# Fitting a minibinder to a greasy, arginine-rimmed site on adenylate kinase

How does a small protein grip a surface that is both oily and charged? This site on an adenylate kinase from Pseudomonadota sets exposed aliphatic and aromatic side chains among several arginines. A binder has to cover the former while living next to the latter.

The target sequence: MPTKPKAKATVAPQRIVIMGMSGAGKSTLAAAVGERLGVPYYHLDNIYHLPGWVARPEDEVRREFTALAEQEKWVVDGNFFRLTGSFRQRADVLVFLDYPRWYCMAQVLLRFVRHHSGWQRRVDLAAGFEEKFSFSFLWWVWNWQSTNRPRWLAELENFRRKCVRLRSRKETARWLETL

The starting 74-residue minibinder: SRREEIEAELERTLRSMLDLPDYLFENGDIDEDDVDAIKAQAATDDDSPVTRALRTLVANMKRVIELLRELAAV

This is the structural model for those sequences.
């Protein structure tokens, strides 16, 4: 009469939110998770922005995020705390990529250097985003830990379902193996 | 060009940083935000893998800043 082992070992998650600092690899992880689980994945930055770094009206974005969150299966990545409540309400797993700031900054800088050298050939950047590189953006990325991290840690602490905090590439690889 | 040379060295330096252990601050012994503590540990004669990695990190961060300044001047 005993039931199957723990839900983690026997029940695959269907709805996953991935958040973290720019440069942490959220979109790469979202794709990897979605492919392993056979679940569609979405990069919220691609929904939030119009070409030329123009933010869409919040009403429109909130409606699209809400409609997407109502679907049965998804992996989403993004840092839009005020706009992603519907995703967190329905998520089976909340994932926080909590890599060190220096690592994330190096990745951001490397991406810009490589993108600048092969500017017109980068596939993963939308037209217009390359003009956004600035010292103020770098400052925002560097200070993300002090401005956004406490909010996300509190969200993890209050989340009713499974939380996953990944602090290194090794932890991330190990977690992916459990899926 | 001078710009291309700076960018190439910047890429090499950033790749060297990314090869460093990303778990240096994982256990909380050294706070990533405590710049003075990081510099103090890097300045010691300690020969542990963590201290060597911190020295490399500090040196690489300084080099990145220098290269970015040079790039802005070009």
């Amino acid at each position: 009469m005993p039931t199957k082992p723990k839900a983690k070992a026997t029940v695959a998650p269907q709805r996953i939110v991935i958040m973290g600092m720019s440069g942490a690899g959220k979109s790469t992880l979202a794709a990897a998770v979605g492919e392993r689980l056979g679940v569609p994945y979405y990069h919220l930055d691609n929904i939030y922005h119009l070409p030329g770094w123009v933010a869409r009206p919040e009403d429109e974005v909130r409606r699209e995020f809400t409609a997407l969150a109502e679907q049965e299966k998804w992996v989403v990545d993004g840092n839009f705390f005020r706009l992603t409540g519907s995703f967190r309400q329905r998520a089976d797993v909340l994932v926080f990529l909590d890599y060190p700031r220096w690592y994330c900054m190096a990745q951001v800088l490397l991406r810009f250097v490589r993108h600048h050298s092969g500017w017109q050939r980068r596939v993963d950047l939308a037209a217009g985003f390359e003009e956004k590189f600035s010292f103020s953006f770098l400052w925002w990325v560097w200070n993300w830990q002090s401005t956004n991290r406490p909010r996300w840690l509190a969200e993890l602490e209050n989340f009713r379902r499974k939380c996953v905090r990944l602090r290194s590439r090794k932890e991330t690889a190990r977690w992916l193996e459990t899926l | 060009s001078r710009r291309e040379e700076i960018e190439a060295e910047l890429e090499r330096t950033l790749r060297s940083m990314l090869d460093l252990p990303d778990y240096l601050f994982e256990n909380g012994d050294i706070d990533e935000d405590d710049v003075d503590a990081i510099k103090a540990q890097a300045a010691t004669d300690d020969d542990s893998p963590v201290t060597r990695a911190l020295r490399t990190l500090v040196a690489n961060m300084k080099r990145v800043i220098e290269l970015l300044r040079e790039l802005a001047a070009v």

All structures and outcomes here come from model predictions, and none from experiment. Each mutant is built on, and compared with, the current lead: the best design so far.

## L14F

Leu14, in the binder's first helix, rests against the target's Ala106, Leu109 and Leu110. With phenylalanine there, predicted affinity falls sharply. No reliable complex emerges, perhaps because the ring is too bulky for this spot.

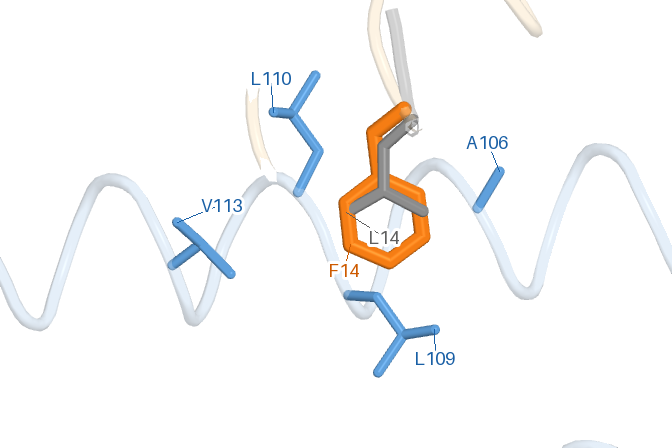
L14F overlaid on the lead's pose near Ala106, Leu109 and Leu110, with the old side chain gray, the new one orange and target residues blue. Throughout, dashed lines are the polar contacts of just the one model drawn; the text counts only contacts that most of the models share.

## D22T

The binder's Asp22 touches the target's Tyr103 and Ser168 and holds Arg169 by a salt bridge and a hydrogen bond to its backbone. The threonine mutant scores below the lead. That hydrogen bond survives, but the salt bridge goes, as do the bonds from the binder's Leu18 and Leu20 backbones to Arg169. The negative charge probably helps position the arginine.

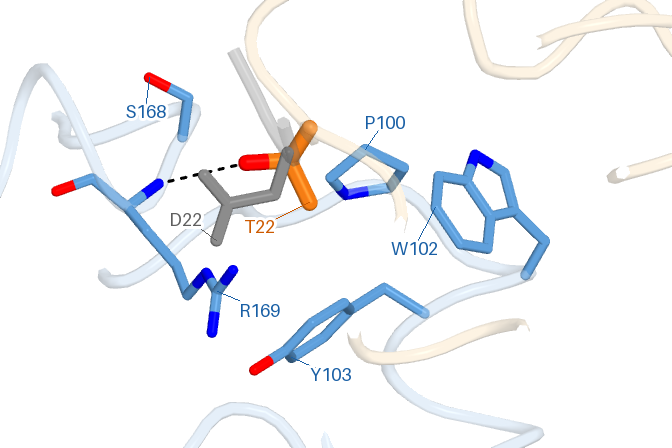
D22T beside the target's Tyr103, Ser168 and Arg169.

## E32R/L57A

Glu32, in a binder loop, hydrogen-bonds to the backbone of the target's Arg101 and Trp102, while Leu57 in the third helix leans on Trp102. Changed to arginine and alanine, they give a design predicted to bind more weakly. Arg32 pairs with the target's Asp98 but sits near Arg149, Arg165 and Arg167, and Ala57 loses contact. Either repulsion or lost packing could be responsible.

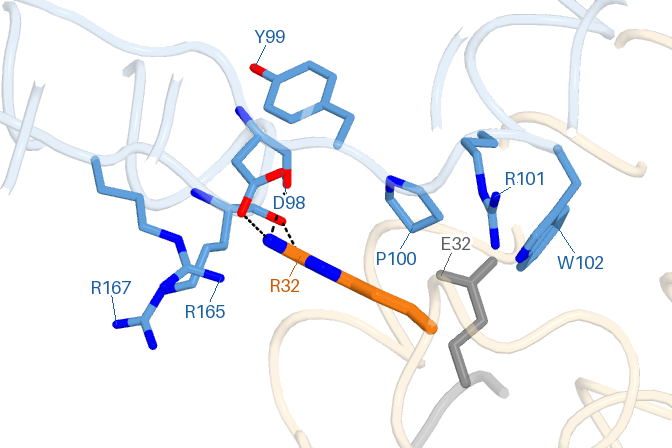
E32R among the target's Asp98, Arg101, Trp102 and Arg167.

## L14F/D22M

Phenylalanine again replaces Leu14 beside the target's Leu109, and methionine replaces Asp22, the partner of its Arg169. The pair scores far below the lead and cannot be placed with confidence. L14F did as much alone, so methionine's share is unknown.

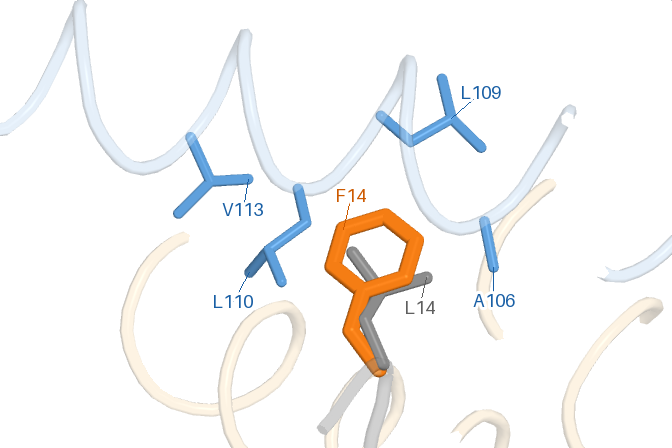
L14F with the target's Ala106, Leu109, Leu110 and Val113.

## L18A/V64K

The binder's Leu18, nestled against the target's Tyr103, Ala106 and Gln107, becomes alanine. Val64, which grazes the target's Leu109, becomes lysine. Predicted affinity falls steeply, and the docking is uncertain. Lost nonpolar bulk and a new charge beside a greasy patch are both plausible causes.

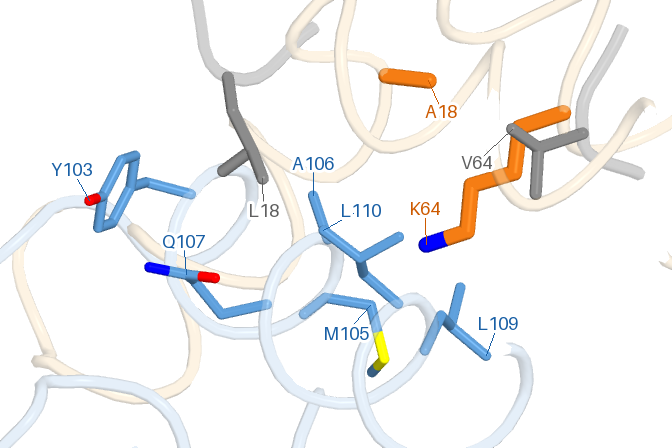
L18A/V64K overlaid on the lead's pose near the target's Tyr103, Ala106 and Leu109.

## L20G/L24V

Glycine replaces Leu20, which lies against the target's Trp102, and valine replaces Leu24, which has no lasting contact. This mutant is predicted to bind much more weakly, with no dependable pose. Besides removing packing, the mutations may loosen the helix, since both new residues favor helices less than leucine does.

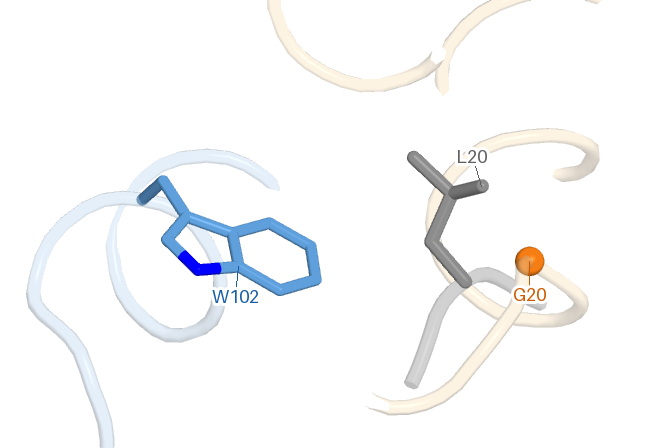
L20G overlaid on the lead's pose beside the target's Trp102.

## L18F

Leu18 now grows into phenylalanine at its seat by the target's Tyr103, Ala106 and Gln107. The result scores far below the lead. The binder shifts, and the ring meets the target's Arg101, Trp102, Met105 and Trp142 instead, suggesting that it does not fit leucine's place.

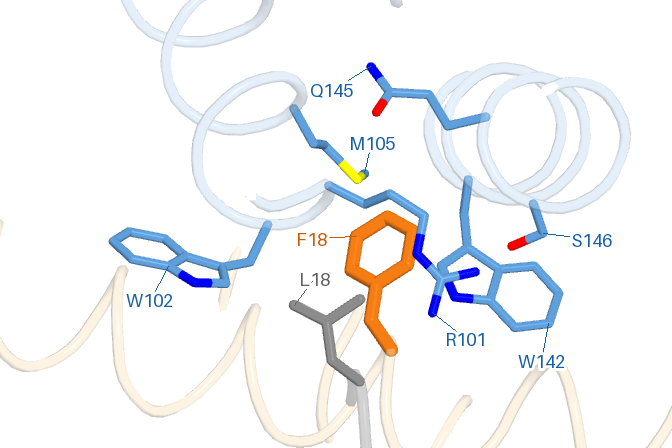
L18F near the target's Trp102, Met105 and Trp142, with the old binder overlaid on the new pose.

## L10E

The binder's Leu10 covers the target's Val113. With glutamate in its place, predicted affinity falls a long way, and no convincing complex forms. A carboxylate is probably a poor cover for valine, which offers nothing to replace its bonds to water.

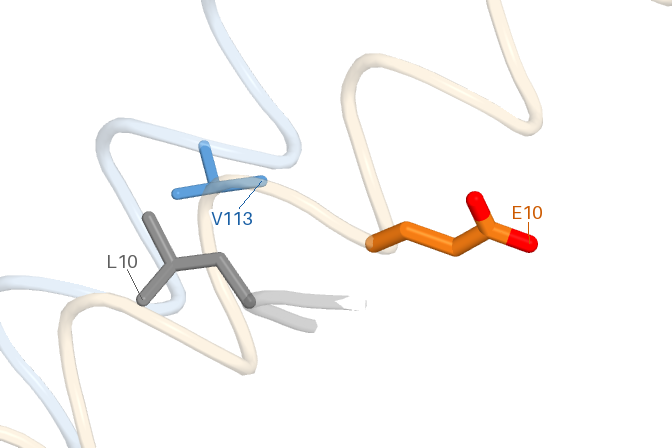
L10E overlaid on the lead's pose beside the target's Val113.

## R15K

The binder's Arg15 touches the target's Leu110 and lies near the like-charged Arg114. The lysine mutant is predicted to bind more tightly and becomes the current lead.

Lys15 leaves Leu110 but remains near Arg114. Elsewhere, Asp22 gains a hydrogen bond to the backbone of the target's Lys170, while Leu24 and Phe25 reach its Trp102 and Tyr99, respectively. Since the charge is unchanged, the benefit may come from the helix settling differently.

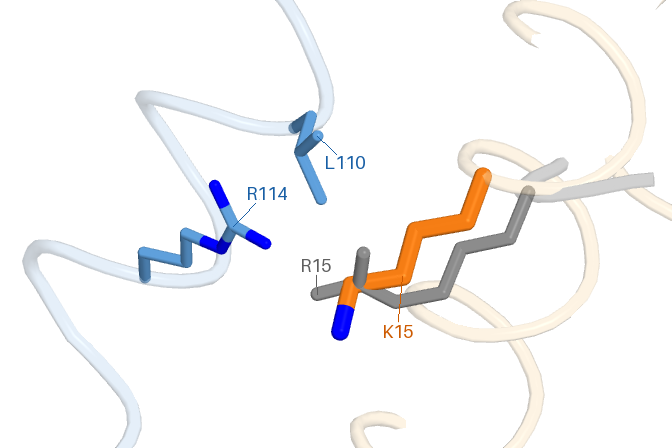
R15K beside the target's Leu110 and Arg114.

## E32G/A72K

In the R15K lead, Glu32 only brushes the target's Arg101 and Trp142, and Ala72 skims its Glu130. Swapping in glycine and lysine leaves predicted affinity about level, so neither is kept. The Gly32 backbone bonds to the target's Trp102 and Lys72 meets its Phe135, but other contacts are lost, possibly canceling any gain.

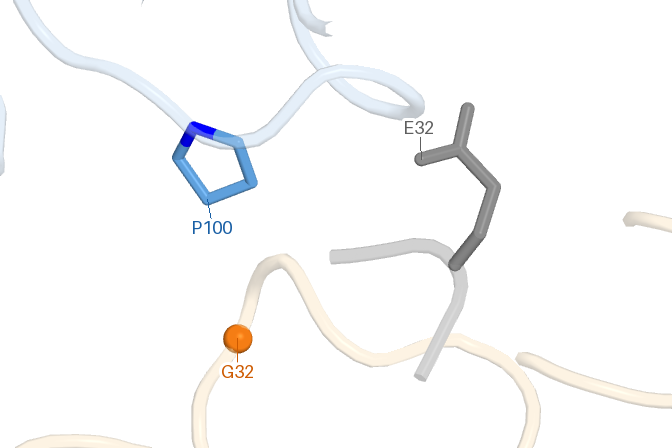
E32G near the target's Pro100, with the old binder overlaid on the new pose.

## L18F with Lys15 in place

Leu18, still against the target's Tyr103, Ala106 and Gln107, again becomes phenylalanine. Predicted affinity falls heavily. The binder adopts a different pose, its ring once more by the target's Trp102 and Trp142, which reinforces the idea of a shape mismatch.

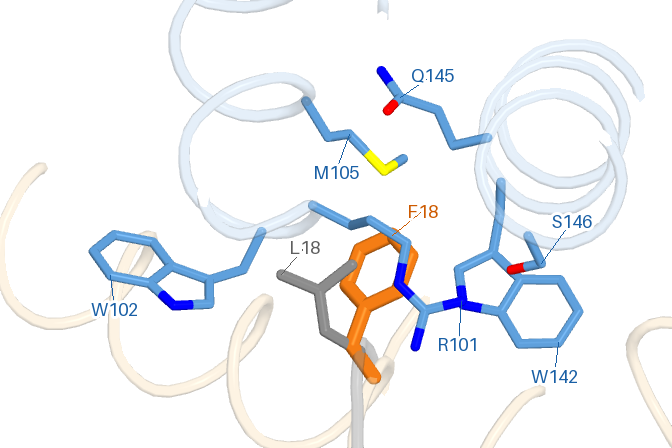
L18F near the target's Trp102, Trp142 and Gln145, with the old binder overlaid on the new pose.

## P21I/F25D

Isoleucine replaces Pro21, which hardly reaches the target's Arg169. Aspartate replaces Phe25, which spreads over a target patch including Tyr99, Trp102, Tyr103 and Ser168. The mutant scores far below the lead. In a shifted pose, Ile21 meets Trp102 and Tyr103, but Asp25 retains only Ser168. Losing the broad ring is a likely cause, though the pair does not isolate it.

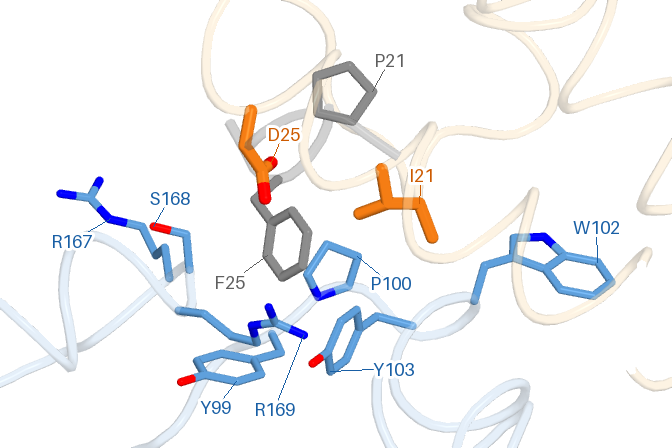
P21I/F25D with the target's Tyr99, Trp102, Tyr103 and Ser168.

## E11K/L14M

The binder's Glu11, which touches the target's Leu110 and salt-bridges to Arg114, becomes lysine. Leu14, also against Leu110, becomes methionine. Binding is predicted to be much weaker, with no trustworthy pose. The charge reversal may repel Arg114, and methionine may fill leucine's space poorly.

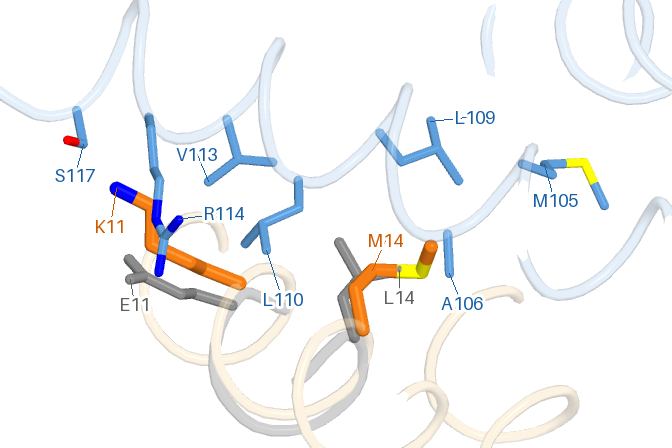
E11K/L14M overlaid on the lead's pose near the target's Leu109, Leu110 and Arg114.

## I30V/E32F

In the binder's loop, Ile30 makes no steady contact, and Glu32 grazes the target's Arg101 and Trp142. With valine and phenylalanine there, predicted affinity falls. Val30 stays clear of the target and Phe32 rests on its Pro100. The packing lost elsewhere was also lost in the neutral E32G/A72K, so the contacts do not readily explain the drop.

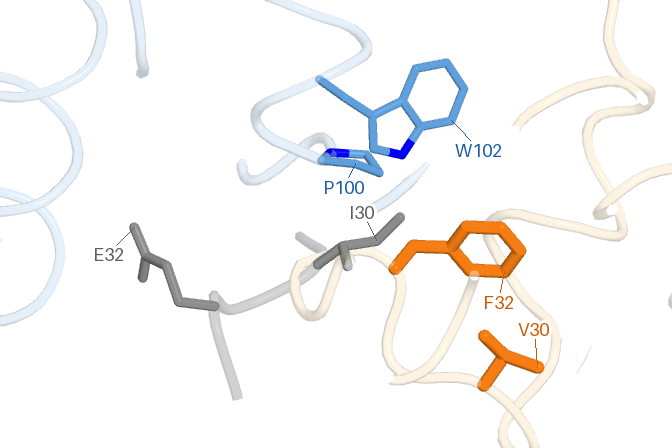
I30V/E32F near the target's Pro100 and Trp102, with the old binder overlaid on the new pose.

## P21H/E32L

Pro21 and Glu32, in only glancing contact around the target's Arg169 and Arg101, become histidine and leucine. Predicted affinity rises, and both mutations join R15K in the current lead.

The pose shifts. His21 tucks against the target's Pro100, Trp102, Tyr103 and Ser168, the Leu32 backbone bonds to Trp102, and the binder's Asp19 gains a salt bridge to Arg169. Histidine's polar ring plausibly suits this partly aromatic corner, but neither mutation can take the credit alone.

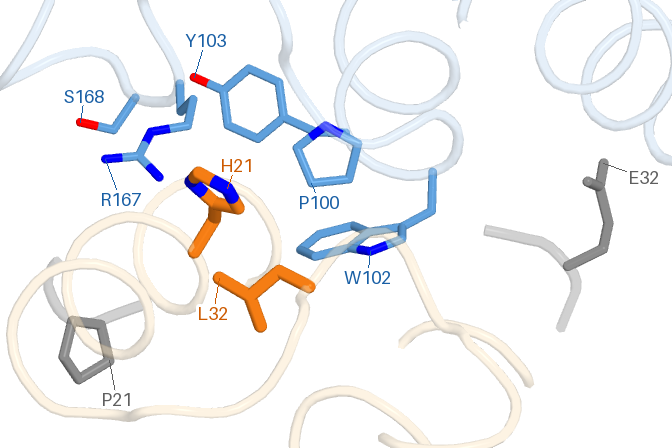
P21H/E32L near the target's Pro100, Trp102 and Tyr103, with the old binder overlaid on the new pose.

## E11S/D33S

Serines replace the binder's Glu11 and Asp33, which form salt bridges with the target's Arg114 and Arg101, respectively. The mutant scores about even with the lead and is not carried forward. Both serines make only faint contact. Perhaps these salt bridges add little because water competes well for the charges.

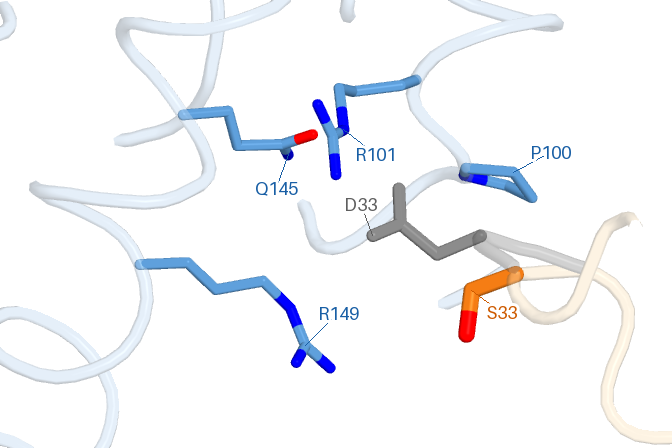
D33S with the target's Pro100, Arg101 and Gln145.

## H21Q/F25Q

Glutamines replace His21, by the target's Trp102 and Tyr103, and Phe25, now against its Arg167, Ser168 and Glu171. This design is predicted to bind more weakly. Gln21 keeps histidine's neighbors and adds a hydrogen bond to the Arg167 backbone, while Gln25 loses Glu171. Flexible amides may pack less well than rings, though the contacts alone do not settle it.

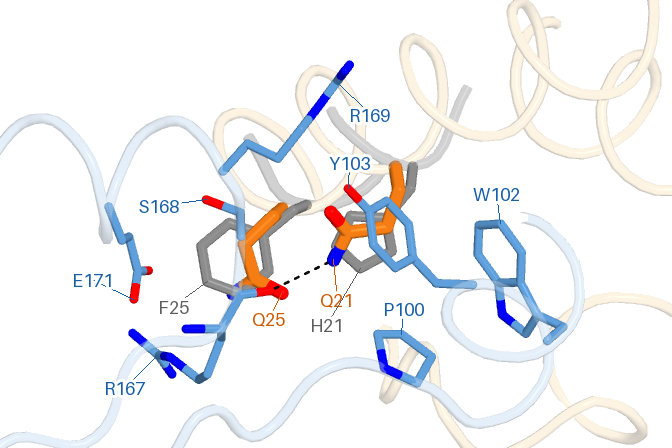
H21Q/F25Q among the target's Trp102, Tyr103, Arg167 and Glu171.

## R15K/P21H/E32L and what the target wants

The best design overall carries R15K/P21H/E32L and scores far above the start, with a confidently predicted interface.

Its sequence: SRREEIEAELERTLKSMLDLHDYLFENGDIDLDDVDAIKAQAATDDDSPVTRALRTLVANMKRVIELLRELAAV

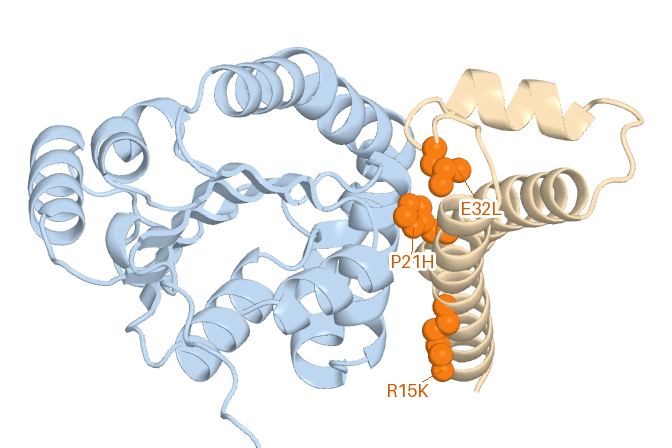
The final complex, with the target pale blue, the binder pale orange and the R15K/P21H/E32L side chains as orange spheres.

The predictions favor a stripe of leucines at binder positions 10, 14 and 18, laid along the target helix from Tyr103 to Val113. Shape appears to matter as much as greasiness: phenylalanine at 14 or 18 is strongly disfavored, as is glutamate at 10. In the final model, the binder's Met17, Leu57 and Met61 add nonpolar cover for the target's Trp102.

Farther along, the predictions favor aspartate at binder position 22, facing the target's Arg169. On the evidence of paired mutations, they also favor rings at 21 and 25. Lysine is preferred to arginine at 15, while leucine at 32 is supported only alongside His21.

The acids at 11 and 33 can give way to serine at little predicted cost. Mutants that introduce positive charge at 11, 32 or 64, or glycine at 20, all score lower. Those choices look best avoided, although each comes with a second mutation that may share the blame.